How does a small protein hold on to a surface that is part greasy helix and part exposed loop? That was the problem posed by this site on the DUF3077 domain-containing protein from Dyella tabacisoli. Its helices presented leucines and phenylalanines among polar neighbors, while its loop offered backbone groups that could hydrogen-bond to either water or a partner.

The target sequence: MAVTDTTPSTERIRFSDSYHIDPDATPESLHDDVNEMLDHARAISLALCHSLTPHAEVDFNHLSSVFAAIANMIDMAQSASDHAHMQLQRERVKPKSKPL

The starting design, an 86-residue minibinder: SNDDDEKIYAIYTISAYDEDDDDGDDEDGLIELAKFKVIMPKKDADKNIKKLTRRARKIFTFLIEQGGFDVKPEDLVISVEIEPVN

The two are predicted to dock like this:
């Protein structure tokens, strides 16, 4: 039986007007994405710590932008993790059977 | 002088207490994680410092949780000292 899947996705997280979490992503792929994003955020943050010295003057706008980028990576990882958990909880609470 | 163009330095010191106490004999066991100087306009300094400090706390808490530093996130201390620009 063919089914038209036109259900509007309200599960997308807005990172910007152009970017959303794929509502069809699997919990496993989301978990991999979380790990990758956290690894990137950690690497950038450590590199930033090595760049920061007491003698260097850092412009507020530049530093604030770098911190915002890192914080956005962390927020995206949290959202992907929450999305994966919601998917797993829905599968456990309401199992579906479909005729073939 | 033009007070609207006046700038200040915000000197950040990011520290944490060493939870293990294996040898904390200097400065009450504080470990310095980072120290840096930020230049910003004086008239917006209070708002900008609050914004930057909140973000710095989030990032350094994250680094501690990811094992980048051998301390606890609740022991994180952020100090800000303001100096005039010469």
């Amino acid at each position: 039986m063919a089914v038209t899947d036109t259900t509007p996705s309200t599960e997308r997280i807005r990172f910007s007007d152009s970017y959303h979490i794929d509502p069809d992503a699997t919990p496993e792929s989301l978990h991999d994405d979380v790990n990758e994003m956290l690894d990137h955020a950690r690497a950038i943050s450590l590199a930033l710590c090595h760049s920061l010295t007491p003698h260097a003057e850092v412009d507020f706008n530049h530093l604030s932008s770098v911190f915002a980028a890192i914080a956005n990576m962390i927020d995206m990882a949290q959202s992907a993790s929450d999305h994966a958990h919601m998917q797993l909880q829905r599968e456990r609470v309401k199992p579906k059977s479909k005729p073939l | 002088s033009n007070d609207d163009d006046e700038k200040i330095y915000a000197i950040y010191t990011i520290s944490a207490y060493d939870e293990d106490d294996d040898d904390g004999d200097d400065e009450d066991g504080l470990i310095e994680l980072a120290k840096f100087k930020v230049i910003m306009p004086k008239k917006d300094a209070d708002k900008n410092i609050k914004k930057l400090t909140r973000r710095a706390r989030k990032i350094f808490t994250f680094l501690i949780e990811q094992g980048g530093f051998d301390v606890k996130p609740e022991d994180l201390v952020i100090s800000v000292e303001i100096e005039p620009v010469n």

Every structure and binding effect here was predicted by computation, and none was measured. Each variant made one swap in the binder and was compared with the baseline, the best design up to that point.

## p.Leu63Pro

We begin in the binder's helix, where Leu63 lay against target Arg42, Ser45 and Leu46. The affinity prediction for p.Leu63Pro was a decline from the baseline. No reliable bound arrangement emerged, plausibly because proline, lacking an amide hydrogen, disturbed the helix. Leucine stayed.

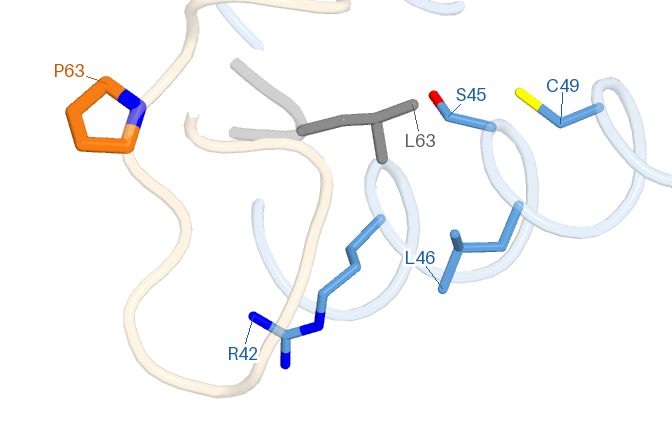
Here p.Leu63Pro is laid onto the earlier design's pose, with the old side chain gray, the new one orange, and target Arg42, Ser45, Leu46 and Cys49 blue. Throughout, dashed lines are the polar contacts of just the one model drawn; the description keeps to bonds found in a majority of the models.

## p.Ile59Phe

One turn away, binder Ile59 touched target Phe67 and Ile70. In the model, p.Ile59Phe appeared to improve binding greatly. Phenylalanine kept both partners and added target Ser45 and Leu48, while binder Leu52 gained target Ser64 and binder Phe62 gained target Ser45. The larger ring probably bridged the two target helices better. This became the baseline.

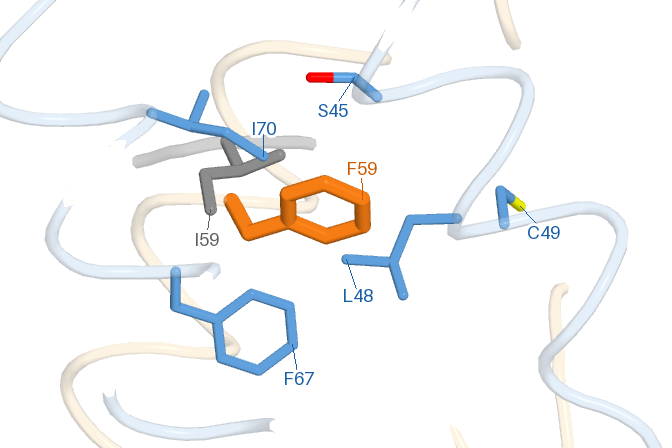
The swap p.Ile59Phe is shown with target Ser45, Leu48, Cys49, Phe67 and Ile70.

## p.Leu52Val

Binder Leu52 nestled among the target's Phe60, Leu63, Ser64 and Phe67. As a variant of the baseline, p.Leu52Val was predicted to be a far weaker binder. It could not be placed with confidence. Valine, shorter and less comfortable in a helix, may have left this hydrophobic patch underfilled, and it was dropped.

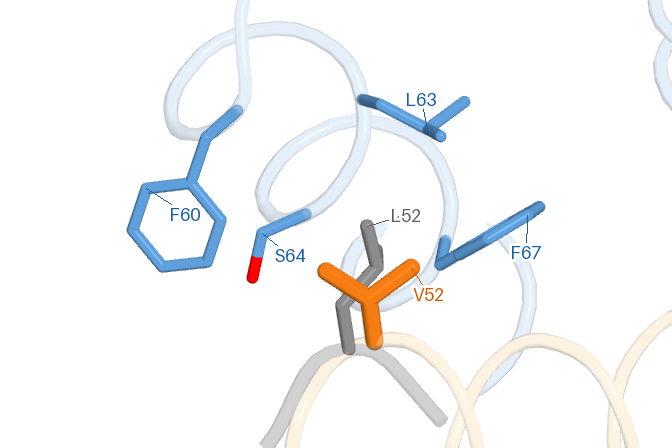
Target Phe60, Leu63, Ser64 and Phe67 appear around p.Leu52Val.

## p.Arg55Ile

Binder Arg55 hydrogen-bonded to the side chain and backbone of target Ser64 and leaned on target Phe67. Computed binding with p.Arg55Ile worsened sharply, leaving no dependable complex to inspect. Lost hydrogen bonds or isoleucine's branching beside the backbone could have been responsible. The baseline stood.

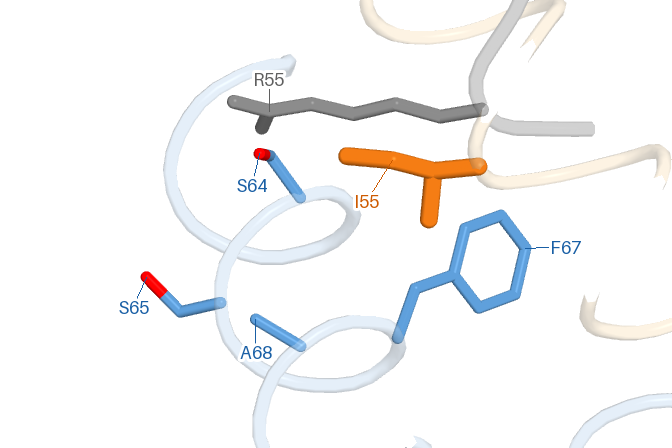
The swap p.Arg55Ile is shown with target Ser64, Ser65, Phe67 and Ala68.

## p.Leu63Trp

Let's talk about p.Leu63Trp, which replaced a binder leucine that by then touched target Ser45, Leu46 and Cys49. It hurt predicted binding badly and was discarded. The model found no convincing placement, perhaps because the indole ring was too bulky for the space leucine had occupied.

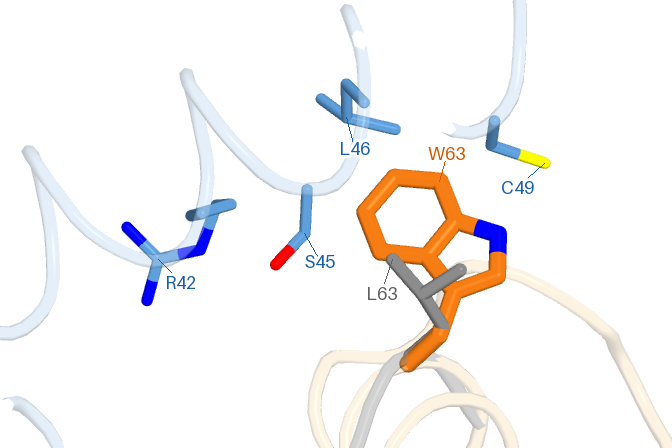
Laid onto the earlier design's pose, p.Leu63Trp appears with target Arg42, Ser45, Leu46 and Cys49.

## p.Val38Tyr

On the binder's second strand, Val38 rested against target Phe60. For p.Val38Tyr, the computed binding verdict was strongly unfavorable. The bound geometry became uncertain, so we can only infer that a large ring with a polar tip crowded a spot suited to a compact hydrocarbon. Valine remained.

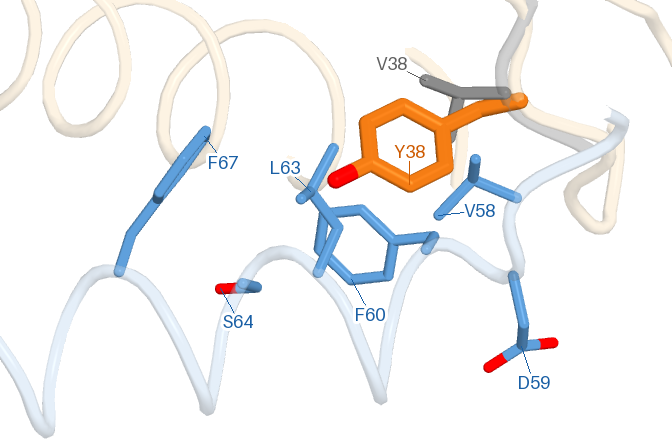
Laid onto the earlier design's pose, p.Val38Tyr appears with target residues including Val58, Phe60, Leu63 and Phe67.

## p.Arg55Thr

Back at binder Arg55, with its bonds to target Ser64 and contact with target Phe67, came p.Arg55Thr. The affinity prediction was a steep decline from the baseline, again without a trustworthy complex. Threonine's hydroxyl was apparently no substitute, and like isoleucine it branches at the beta carbon, which helices tolerate poorly. It was not kept.

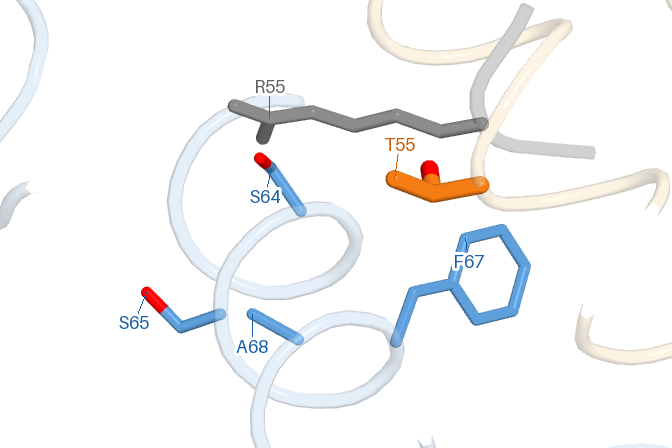
Target Ser64, Ser65, Phe67 and Ala68 appear beside p.Arg55Thr.

## p.Arg55Leu

The swap p.Arg55Leu removed the same arginine, and with it the hydrogen bonds to target Ser64. It appeared to improve modelled binding and became the baseline. Leucine settled against target Ser64, Phe67 and Ala68, so those bonds were evidently dispensable. Since isoleucine is similarly greasy, shape probably mattered: leucine branches farther from the backbone than isoleucine or threonine and suits a helix better.

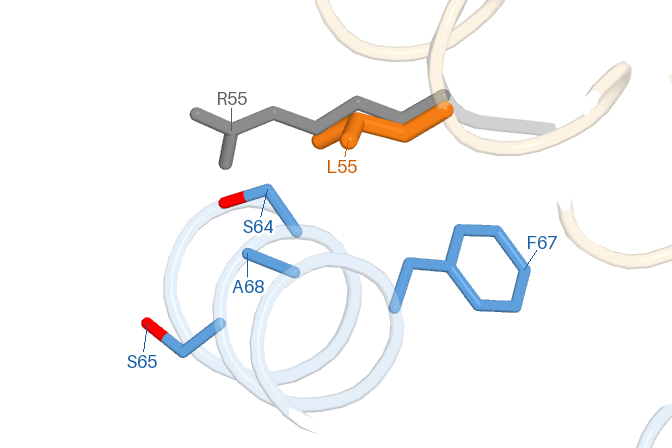
The swap p.Arg55Leu is shown with target Ser64, Ser65, Phe67 and Ala68.

## p.Asn48Gln

Binder Asn48, earlier in the helix, touched target Phe60, and p.Asn48Gln lengthened it by one methylene. This variant was predicted to be a much weaker binder and was set aside. Glutamine still touched the same phenylalanine, so the contacts did not explain the loss.

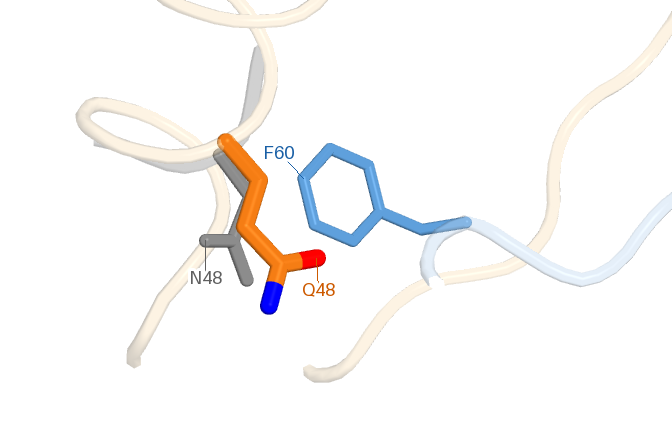
Target Phe60 appears beside p.Asn48Gln.

## p.Tyr9Lys

On the binder's first strand, Tyr9 lay against target Glu57 and hydrogen-bonded to it. Predicted binding with p.Tyr9Lys held. Lysine formed a salt bridge with that glutamate, and binder Lys37 gained a backbone hydrogen bond to target Ala56. One polar interaction seemingly replaced another of similar worth, and the baseline kept tyrosine.

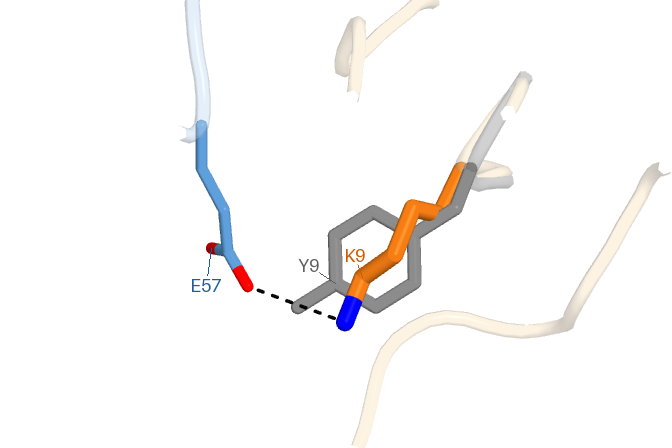
The swap p.Tyr9Lys is shown with target Glu57.

## p.Gly68Glu

Now consider p.Gly68Glu, in a binder loop where glycine had no consistent contact with the target. It helped predicted binding and was carried forward. Glutamate reached target Leu46. No salt bridge appeared, so the benefit may have come from its methylenes covering the leucine, or from a less floppy loop.

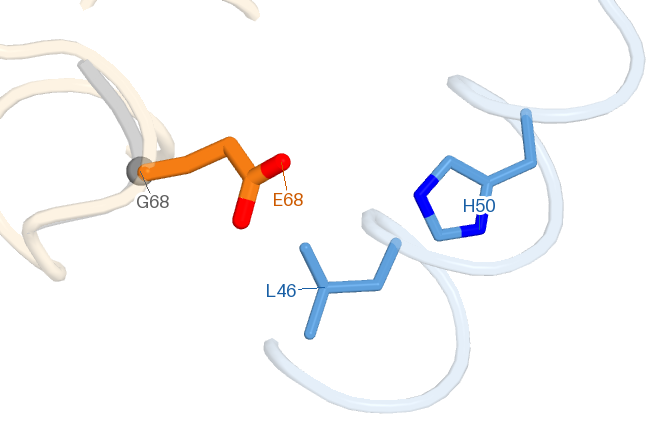
Target Leu46 and His50 appear beside p.Gly68Glu.

## p.Phe59Ile

Binder Phe59 now touched target Ser45, Leu48, Cys49, Phe67 and Ile70, and p.Phe59Ile restored the original residue. The computed binding verdict was neutral, so phenylalanine stayed. Isoleucine retained only target Phe67 and Ile70, and other contacts shifted: binder Phe62 lost target Ser45, for instance, while binder Phe36 gained target Phe67 and binder Lys58 gained target Ala71. Such gains may have compensated, suggesting that the ring's earlier advantage depended on the surrounding sequence.

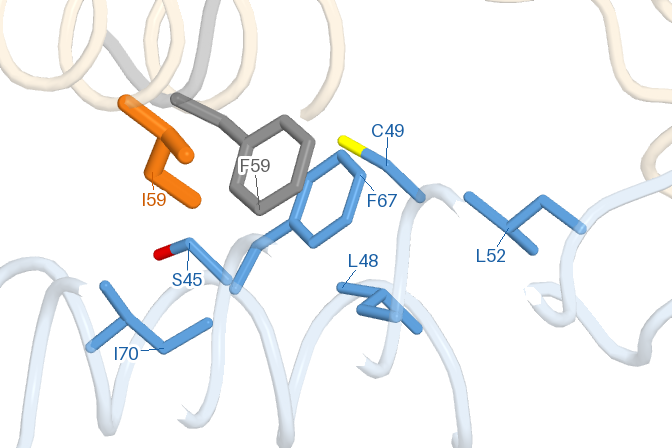
The swap p.Phe59Ile is shown with target Ser45, Leu48, Cys49, Leu52, Phe67 and Ile70.

## p.Lys35Gly

On the second strand, binder Lys35 leaned on target Pro54. The affinity prediction for p.Lys35Gly was a large decline, and lysine stayed. New contacts formed, including a backbone hydrogen bond from glycine to target Thr53. However, binder Ile39 lost its backbone bonds to target Val58 and Phe60, and binder Tyr9 its bond to target Glu57. Glycine's flexibility likely loosened the strand's pairing with the target.

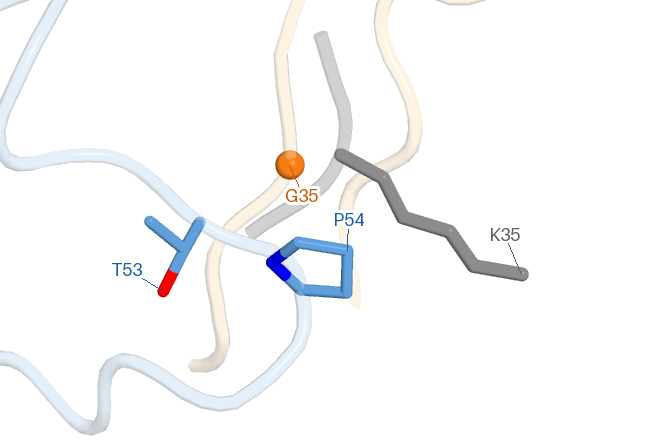
Target Thr53 and Pro54 appear beside p.Lys35Gly.

## p.Gln66Tyr

Near the end of the binder's helix, Gln66 touched target Arg42. In the model, p.Gln66Tyr appeared to impair binding, and it was not adopted. Tyrosine kept that contact and also reached target Leu38. Touching more of the target was no guarantee of improvement, and the contacts left the decline unexplained.

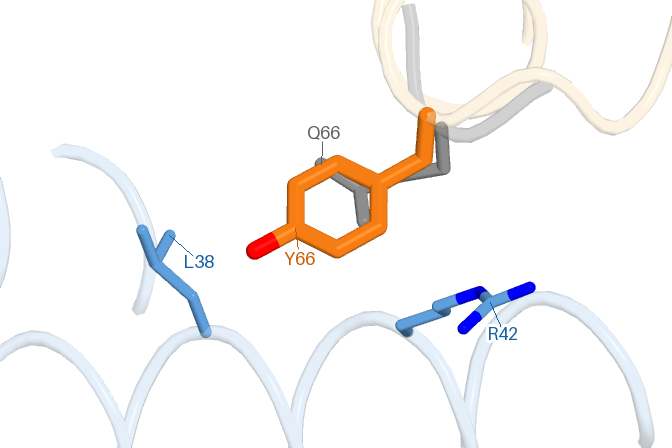
The swap p.Gln66Tyr is shown with target Leu38 and Arg42.

## p.Lys35Trp

With p.Lys35Trp, a large aromatic replaced the binder lysine beside target Pro54. This variant was predicted to be about as effective a binder as the baseline, which stood. Tryptophan still met the proline, and binder Phe36 picked up target Thr53. Taken with glycine, this suggested that having a side chain here mattered more than its charge.

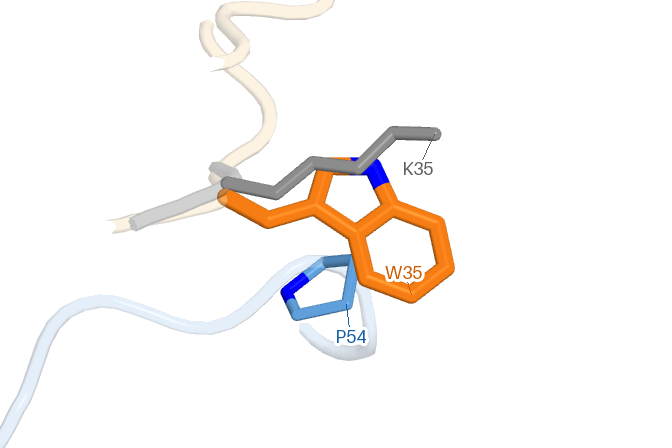
Target Pro54 appears beside p.Lys35Trp.

## p.Lys37Ile

Binder Lys37 lay against target Glu57 and shared a backbone hydrogen bond with target Val58. Computed binding with p.Lys37Ile held steady, and lysine was retained. Isoleucine preserved both interactions and added target Pro54. This position probably contributed mainly through its backbone.

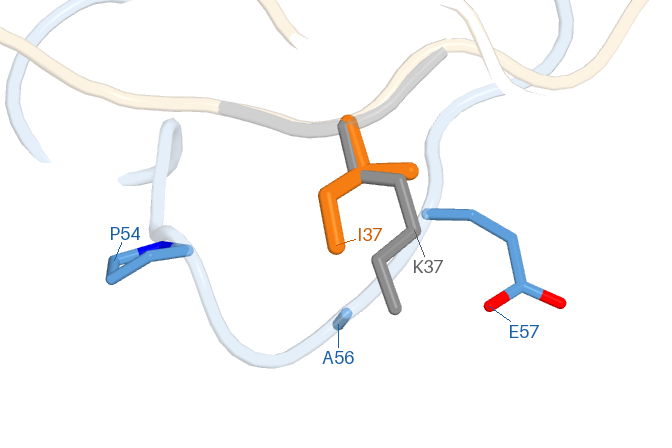
The swap p.Lys37Ile is shown with target Pro54, Ala56 and Glu57.

## What the predictions favored

The best design carried p.Ile59Phe, p.Arg55Leu and p.Gly68Glu. It was predicted to bind far better than the start, with a confidently modelled interface.

Its sequence: SNDDDEKIYAIYTISAYDEDDDDGDDEDGLIELAKFKVIMPKKDADKNIKKLTRLARKFFTFLIEQGEFDVKPEDLVISVEIEPVN

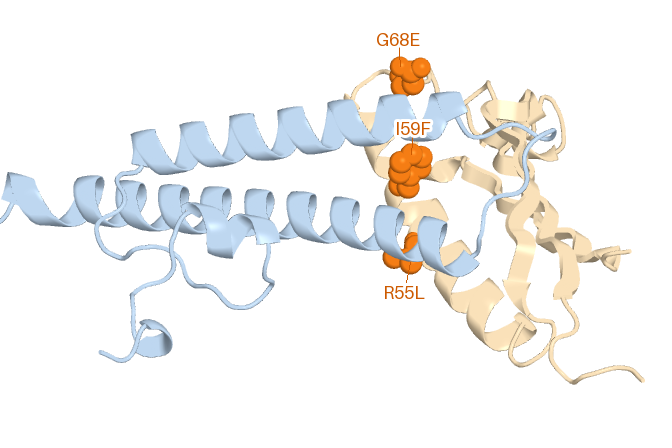
The whole final complex shows the target in pale blue, the binder in pale orange, and side chains that differ from the start as orange spheres.

So what did this target want? The predictions favored a hydrophobic helical face, with binder leucines at 52 and 55 around target Phe67, and another at 63 against target Leu46 and Cys49. Binder position 59 suited phenylalanine, although isoleucine did about as well in the final background. Binder Phe62 extended this face but was never varied. At the binder's flanking positions, Asn48, Gln66 and Glu68 were preferred to the alternatives compared.

The predictions also favored a strand paired with the target's backbone at Val58 and Phe60, through binder positions 37 and 39, with compact valine at 38. There was latitude nearby in the binder: lysine or tryptophan at 35, lysine or isoleucine at 37, and tyrosine or lysine at 9 as a partner for target Glu57.

The binder choices to avoid, by these predictions, were beta-branched residues at 52 and 55, proline or tryptophan at 63, tyrosine at 38 or 66, a longer amide at 48, and glycine at 35.